Side-chain replacements in a nanobody against adenine methyltransferase

Target, adenine methyltransferase: MAMPQREAQATDTWLTPRKILDPLGKFDLYPASPIENRDWVGAKETYTELEDGLAQHWEGRVWLNPPYGRGIDRWMRKMSEHAKNGGAGIAFIFARTDTRYWHKHIFPVAKGALFLAGRTKFFDSNGVEGKHSAPAPSVLIAYTYSDLDILESSGLNGKVVRF

Starting nanobody, numbered sequentially: QVQLVESGGGSVQAGGSLRLSCAASGVISIIAVMGWFRQAPGKQREFVAAINPKNGSTYYADSVKGRFTITRDNAKNTMYLQMDSLKPEDTAVYYCNAQPGARSRGGSSYWGQGTQVTVSS

Modelled complex:
């Protein structure tokens, strides 16, 4: 079963395992933070659902782990616009490369990606490791060459692809 | 700096109601989200409900949806949690929580001291 949107009635926001986050360095903005663990990423600025990160100005180095579901294309569009305006950062999403938002908002703008080996076991918004691995492969998308270099040197198990 | 003071806890029978209050003082203009967490003995602290004090948007844990209502009184800088249809599993210490928007202040939430809610069968 794919990780369902709102149908699962669980939070749509999942926390990234520390082992993935820690080698990626510091971020300036975490725009899609859960309310339950706002400081998980340690970014200088955070927005939760109650502040609506899509409505905010983004600048600096962004960590984007968007809520998965019907609105993900809006998140990826905003990340693309951020990058086109000289912004930096990394997005962490499923590798559903056949989708419209990959071809419209990711491939034309991103500098490369790290396709993780194995399935990620995400943490729920309360910081508890999920029972099940993610329903799809995960990918870290770099929007600057500096971010891509960070992915290459991160020690994370996977394959880096330059675009 | 923000200080938070909870009140309104107590003991009730299952099916009863309680109203918690959280009065905020200090530099409250920096607060982006206010809310409630709870911790039962031997369990991790868990999220209950939150409100954006500027626009009134709310968010609830699934376990309390339809039974709990969070509201605000910005003139008094006070947040309320109306708890209806209480169950024994709602028994916990309830903590008021305030989350600043700006991370430059160390990124930490502010917490109250907690108020006990006990629901008996």
């Amino acid at each position: 079963m794919a990780m369902p949107q709102r149908e699962a009635q669980a939070t749509d926001t999942w926390l990234t395992p520390r082992k993935i986050l820690d080698p990626l360095g510091k971020f300036d903005l975490y725009p899609a933070s859960p309310i339950e663990n706002r400081d998980w990423v340690g970014a200088k600025e955070t927005y939760t659902e109650l502040e609506d990160g899509l409505a905010q100005h983004w600048e600096g180095r962004v960590w984007l782990n968007p809520p998965y579901g019907r609105g993900i294309d809006r998140w990826m569009r905003k990340m693309s616009e951020h990058a086109k305006n000289g912004g930096a950062g990394i997005a962490f999403i499923f590798a559903r490369t056949d989708t419209r938002y990959w071809h419209k908002h990711i491939f034309p703008v991103a500098k490369g990606a790290l396709f993780l080996a194995g399935r990620t076991k995400f943490f729920d918004s309360n910081g508890v490791e999920g029972k099940h691995s993610a329903p799809a492969p995960s990918v870290l998308i770099a929007y600057t060459y500096s971010d891509l270099d960070i992915l290459e040197s991160s020690g994370l198990n996977g394959k880096v692809v330059r675009f | 700096q923000v200080q938070l003071v909870e009140s309104g806890g107590g003991s009730v029978q299952a099916g009863g109601s309680l109203r918690l209050s959280c009065a905020a003082s200090g530099v409250i203009s920096i607060i982006a989200v206010m809310g409630w967490f709870r911790q039962a003995p031997g369990k991790q602290r868990e999220f209950v409900a939150a409100i954006n004090p500027k626009n009134g948007s709310t968010y609830y844990a699934d376990s309390v949806k339809g039974r709990f209502t969070i509201t605000r009184d910005n003139a008094k800088n006070t947040m309320y949690l109306q708890m209806d249809s209480l169950k024994p599993e709602d028994t916990a210490v309830y903590y008021c929580n305030a989350q600043p928007g700006a991370r430059s202040r160390g990124g930490s939430s502010y917490w109250g001291q907690g108020t006990q809610v006990t629901v008996s069968s």

Every structure and effect described here was computed, not measured.

Step 1 was p.Ala102Tyr + p.Ser104Trp in CDR3, where Ala102 grazed target Glu45 and Ser104 had no lasting contact. The pair was predicted to weaken binding greatly. No reliable complex emerged, perhaps because the loop could not accommodate two large rings.

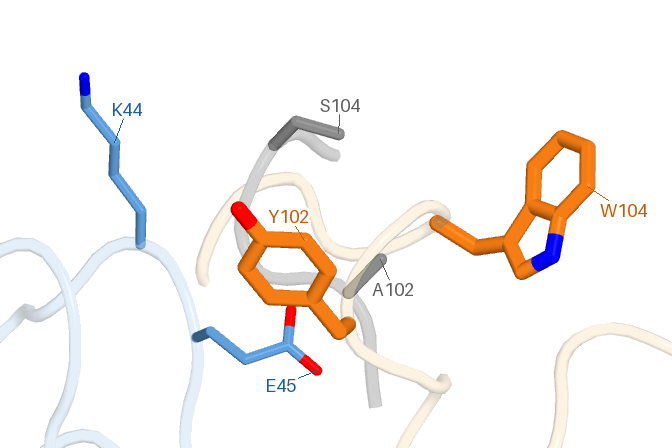
p.Ala102Tyr + p.Ser104Trp, overlaid on the earlier pose near target Lys44 and Glu45, with old side chains gray, new ones orange and target residues blue. Here and below, any dashes link polar atoms that lie close in one sampled model; a bond that most other predictions lack is treated as absent in the text.

Step 2 tried p.Ala32Trp + p.Ile51Phe. Ala32 in CDR1 rested against target Glu51, and Ile51 in CDR2 brushed target Leu50. This variant was expected to be a much weaker binder. Its placement was uncertain, with crowding a possible cause.

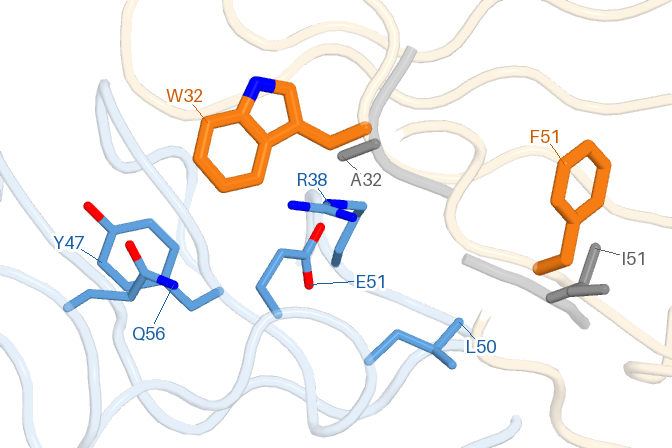
p.Ala32Trp + p.Ile51Phe with target Arg38, Tyr47, Leu50, Glu51 and Gln56.

Step 3, p.Ala102Val + p.Gly107Leu, changed the CDR3 alanine skimming target Glu45 and a glycine with no regular partner. These replacements were expected to hurt badly. Without a dependable pose, added bulk or lost glycine flexibility could only be guesses at the cause.

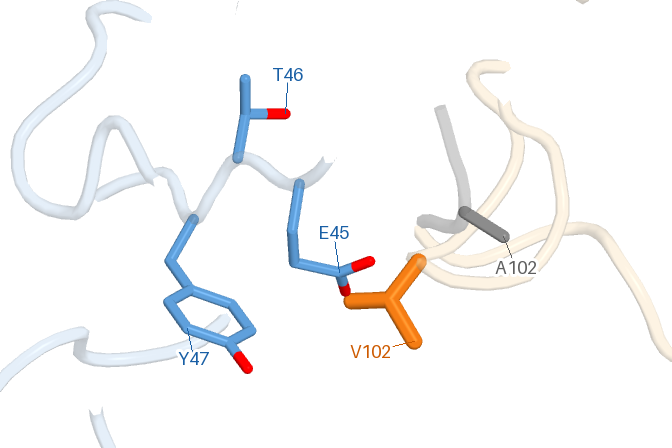
p.Ala102Val, overlaid on the earlier pose beside target Glu45, Thr46 and Tyr47.

Step 4 made p.Gly101Asp + p.Ser108Thr in CDR3. Gly101 lay lightly against target Arg38, Glu45 and Glu51, and Ser108 grazed target Asp39. Binding was predicted to weaken sharply. The complex was unresolved, though an aspartate near two glutamates might well have been repelled.

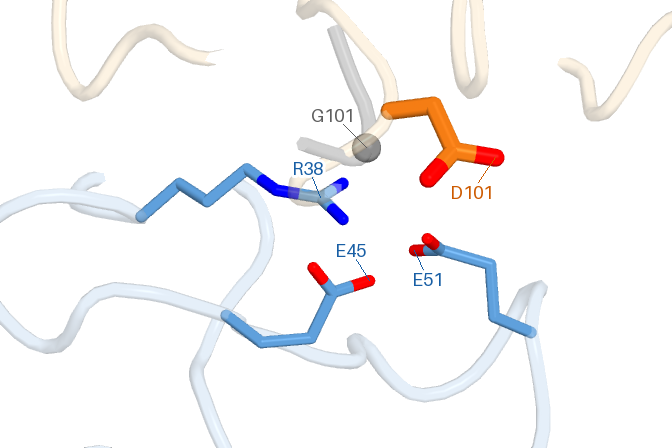
p.Gly101Asp, overlaid on the earlier pose among target Arg38, Glu45 and Glu51.

Step 5, p.Gly101Lys + p.Arg103Ser, changed the same glycine and a CDR3 arginine that only brushed target Glu45. The pair was predicted to strengthen binding and became the baseline. Lys101 formed a salt bridge with target Glu45, lay against Tyr47 and made a backbone hydrogen bond with Thr46. Ser103 contacted target Asp39 and hydrogen-bonded to Ala43, Lys44 and Thr46, while the binder's Ser108 gained a backbone bond to target Asp39. A positive charge at 101 plausibly suited this acidic patch, but either replacement could have driven the gain.

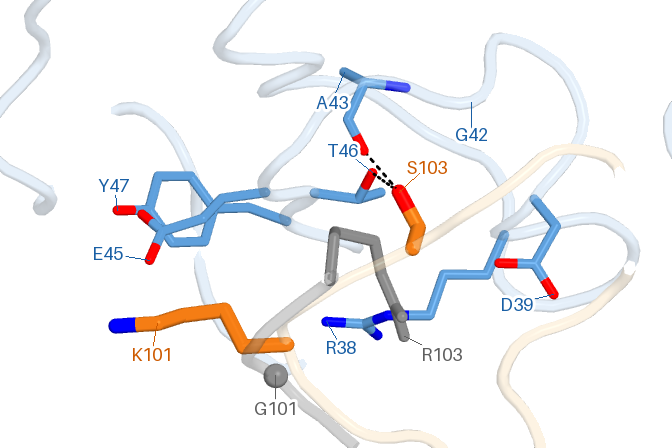
p.Arg103Ser + p.Gly101Lys with target Arg38, Asp39, Ala43, Glu45, Thr46 and Tyr47.

Step 6 was p.Ser57Asn + p.Gly107Ser. Ser57 in CDR2 had marginal contact with target Leu50, as Gly107 did with target Asp39. The change was expected to hurt. Asn57 remained marginal, Ser107 found no stable partner, and Ser108 lost its backbone bond to target Asp39, suggesting a disturbed CDR3 conformation.

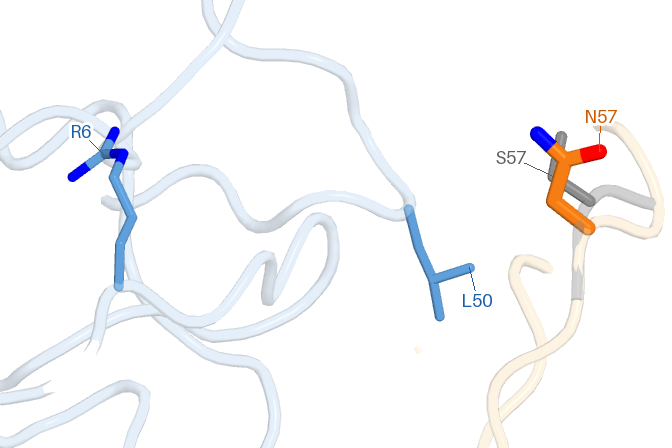
p.Ser57Asn near target Arg6 and Leu50.

Step 7 combined p.Tyr59Asp + p.Ser108Thr. Tyr59 in CDR2 covered target Ile35 and Leu50, and Ser108 hydrogen-bonded to target Asp39. A far weaker binder was expected. The pose shifted, Thr108 kept only a faint contact, and Ser103 lost its bond to target Thr46. Asp59 sat close to target Glu49, so trading hydrophobic cover for charge repulsion probably contributed.

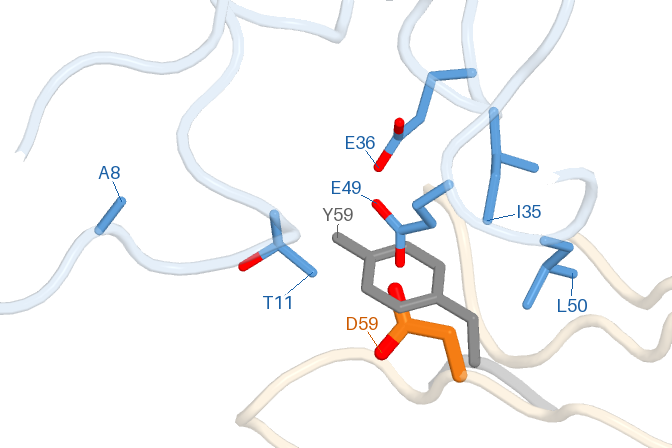
p.Tyr59Asp with target Ile35, Glu36, Glu49 and Leu50.

Step 8 introduced p.Ala50Pro + p.Pro100Thr. Ala50 in CDR2 sat against target Ile35, and the backbone of Pro100 in CDR3 hydrogen-bonded to target Arg38. The replacements were predicted to weaken binding severely. The nanobody docked differently, with Pro50 on target Leu50 and Thr100 hardly reaching Arg38. Adding one proline and removing another may have reshaped both loops.

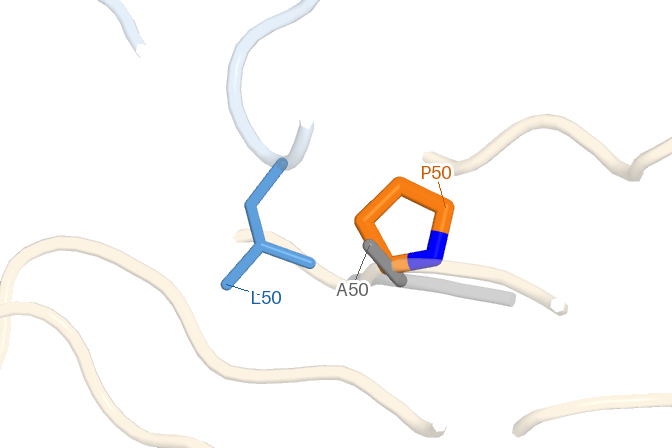
p.Ala50Pro near target Leu50, with the old binder overlaid on the new pose.

Step 9 was p.Val33Gly + p.Ser104Phe. Val33 in CDR1 pressed against target Leu50, while Ser104 now made a backbone bond to target Asp39. This was expected to hurt considerably. No trustworthy pose resulted; losing the valine's hydrophobic contact and crowding CDR3 were both plausible causes.

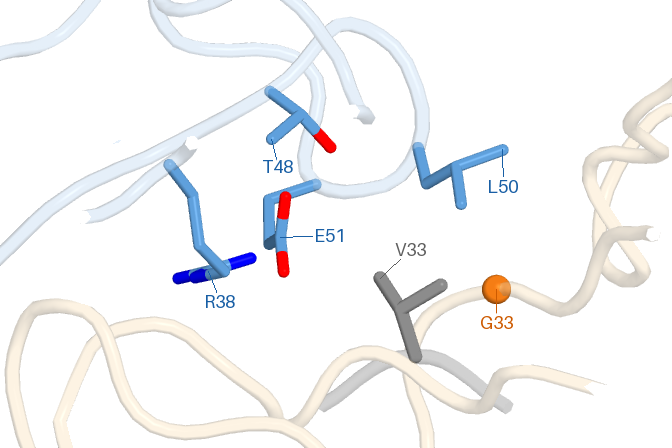
p.Val33Gly with target Arg38, Thr48, Leu50 and Glu51.

Step 10 paired p.Tyr59Leu + p.Gln99His. Tyr59 lay over target Ile35 and Leu50, and Gln99 in CDR3 hydrogen-bonded to target Arg38 and the Ile35 backbone. The result was expected to be a stronger binder and became the baseline. Leu59 kept both hydrophobic partners, and His99 kept only Arg38. The pose shifted: the binder's Val33, Ala102 and Gly107 gained contacts with target Glu51, Tyr47 and Glu45, respectively, while its Ala32, Phe37 and Ala50 lost theirs with target Glu51, Glu36 and Ile35. The benefit may have come from this reseating as a whole.

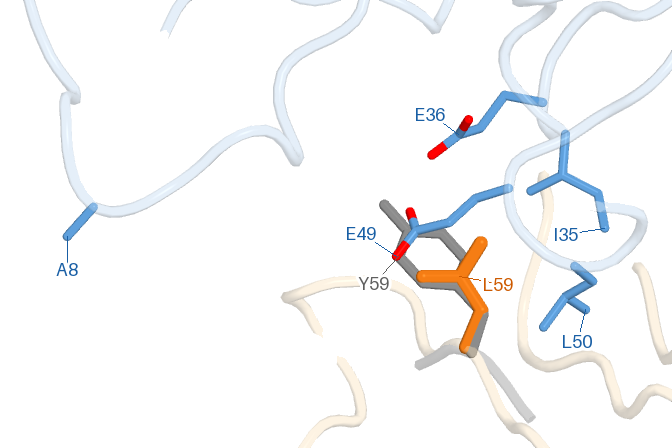
p.Tyr59Leu with target Ile35, Glu36, Glu49 and Leu50.

Step 11 made p.Ser57Asp + p.Ser103Phe. Ser57 brushed target Leu50, and Ser103 by now only grazed target Glu45. Binding was predicted to strengthen, making this the baseline. Asp57 stayed peripheral, but Phe103 nestled against target Leu29, Glu45, His57 and Glu59 and made a backbone bond to Glu45, while Gly107 lost its own. The binder's Ala50 regained target Ile35, and His99 added a hydrogen bond to target Thr46. The ring probably helped by covering surface beyond a serine's reach.

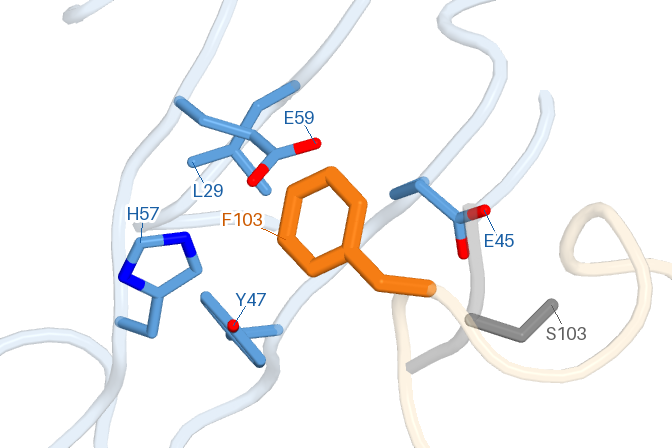
p.Ser103Phe among target Leu29, Glu45, Tyr47, His57 and Glu59.

Step 12, p.Asp57Asn + p.Phe103Ser, changed that peripheral aspartate and the ring lying on target Leu29, Glu45, His57 and Glu59. It was predicted to weaken binding. Asn57 still just skimmed target Leu50. Ser103 kept the backbone bond to target Glu45, and Gly106 added another, but the ring's packing was gone. This supported a role for Phe103 without separating it from position 57.

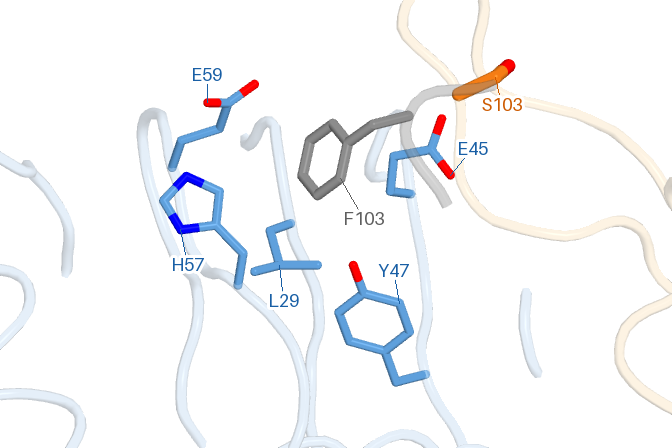
p.Phe103Ser with target Leu29, Glu45, Tyr47, His57 and Glu59.

Step 13 tried p.Ala50Asn + p.Gly107Tyr. Ala50 rested on target Ile35, and Gly107 lightly touched target Lys44 and Glu45. The variant was expected to be a far weaker binder. It could not be placed reliably, possibly because of a polar group against the isoleucine or a ring in a tight turn.

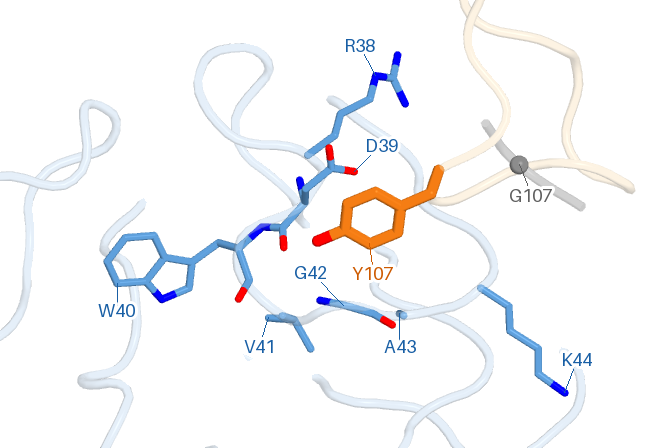
p.Gly107Tyr, overlaid on the earlier pose along target Arg38 through Lys44.

Step 14 was p.Val33Arg + p.Leu59Phe. Val33 contacted target Leu50 and Glu51, and Leu59 spanned target Ile35 and Leu50. The pair was expected to hurt greatly. No convincing complex formed. Since tyrosine had fitted at 59 earlier, the long, charged Arg33 was the likelier cause.

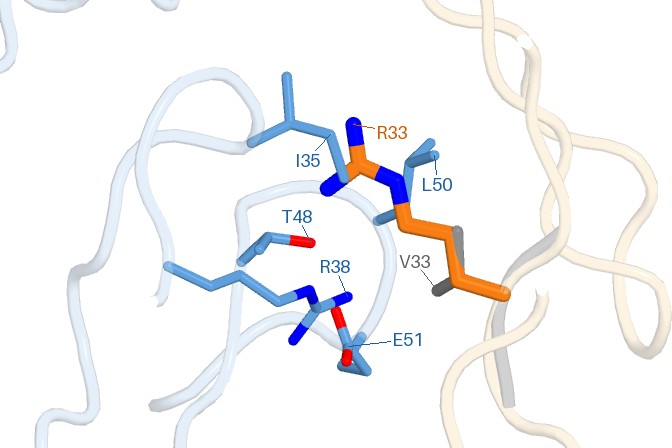
p.Val33Arg, overlaid on the earlier pose near target Ile35, Arg38, Thr48, Leu50 and Glu51.

Step 15 combined p.Ile51Leu + p.Leu59Asn. Ile51 only brushed target Leu50, whereas Leu59 lay against both it and target Ile35. Binding was predicted to stay about the same, and the baseline was kept. Leu51 remained marginal. Asn59 gave up target Ile35 but held Leu50 and hydrogen-bonded to Glu49, perhaps an even trade. Unlike aspartate, its neutral amide could donate a hydrogen bond to that glutamate.

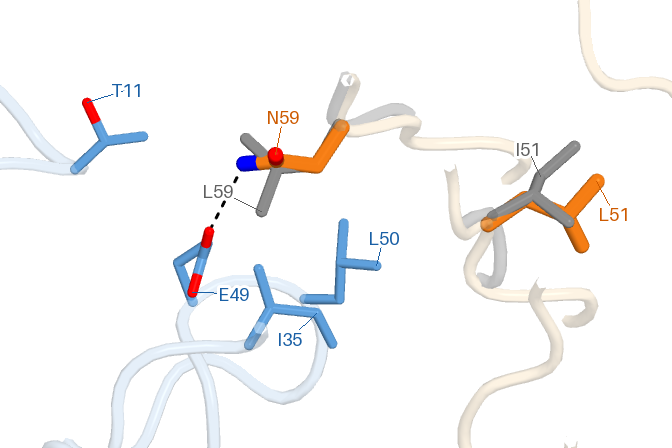
p.Leu59Asn + p.Ile51Leu with target Thr11, Ile35, Glu49 and Leu50.

Step 16 made p.His99Glu + p.Gly106Asp in CDR3. His99 leaned on target Arg38 and hydrogen-bonded to it and Thr46, while Gly106 grazed target Glu45. These replacements were predicted to weaken binding substantially. Glu99 still touched the arginine but made neither bond, and Asp106 had no consistent contact. The binder's Ala50 and Phe103 lost target Ile35 and His57, respectively. Two more negative charges probably suited this largely acidic surface poorly.

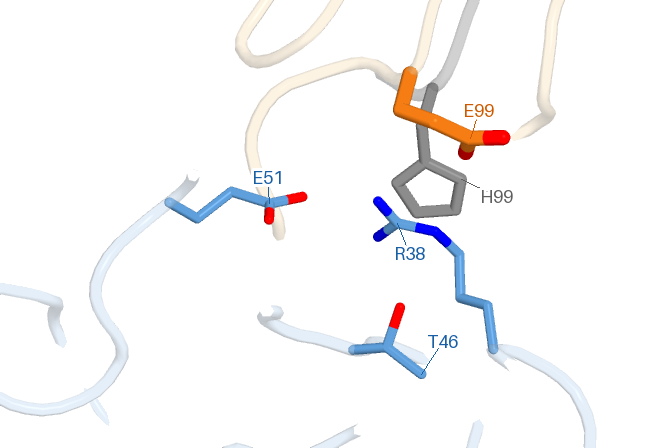
p.His99Glu with target Arg38, Thr46 and Glu51.

Step 17 was p.Ala32His + p.Thr58Val. Ala32 now barely reached target Glu51, and Thr58 in CDR2 skimmed target Leu50. A much weaker binder was expected. His32 settled against target Glu51, and Val58 lay along target Gln5 to Ala8, forming backbone bonds. However, the binder's Ala50, His99 and Phe103 lost their contacts with target Ile35, Thr46 and His57, respectively. The new contacts apparently did not make up for these losses.

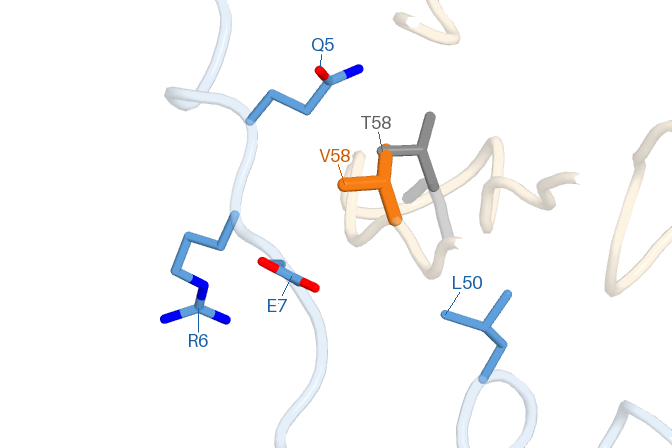
p.Thr58Val with target Gln5, Arg6, Glu7 and Leu50.

The best design came from step 11 and carried p.Ser57Asp + p.Tyr59Leu + p.Gln99His + p.Gly101Lys + p.Arg103Phe. Its interface was modelled with confidence, and it was expected to be a far stronger binder than the starting nanobody.

Final nanobody: QVQLVESGGGSVQAGGSLRLSCAASGVISIIAVMGWFRQAPGKQREFVAAINPKNGDTLYADSVKGRFTITRDNAKNTMYLQMDSLKPEDTAVYYCNAHPKAFSRGGSSYWGQGTQVTVSS

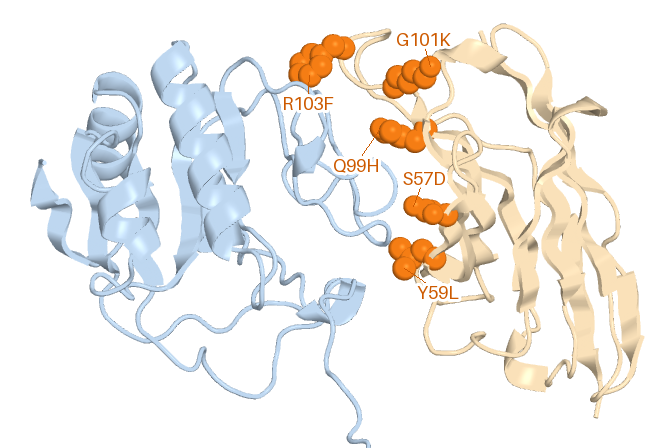
The final complex, with the target pale blue, the binder pale orange and side chains that differ from the start as orange spheres.

The predictions favored compact hydrophobic side chains at binder positions 33, 50 and 59 over target Ile35 and Leu50, although asparagine was tolerated at 59. Framework Phe47 backed these up against target Ile35 and Glu36, and the binder's Asn52 bonded to the target's Leu50 backbone. In CDR3 they favored a hydrogen-bonding histidine at 99 for target Arg38 and Thr46, a small residue at 102 against target Glu45 and Tyr47, and an aromatic ring at 103 reaching target Leu29, His57 and Glu59. Lys101 arrived with a predicted gain, but its salt bridge was not among the final design's main contacts.

The predictions disfavored variants with acidic residues at binder positions 59, 99, 101 or 106, added bulk at 32, 102, 104 or 107, or substitutes for Val33 and Ala50. Because every step changed two residues, these are patterns across pairs and remain tentative for any single position.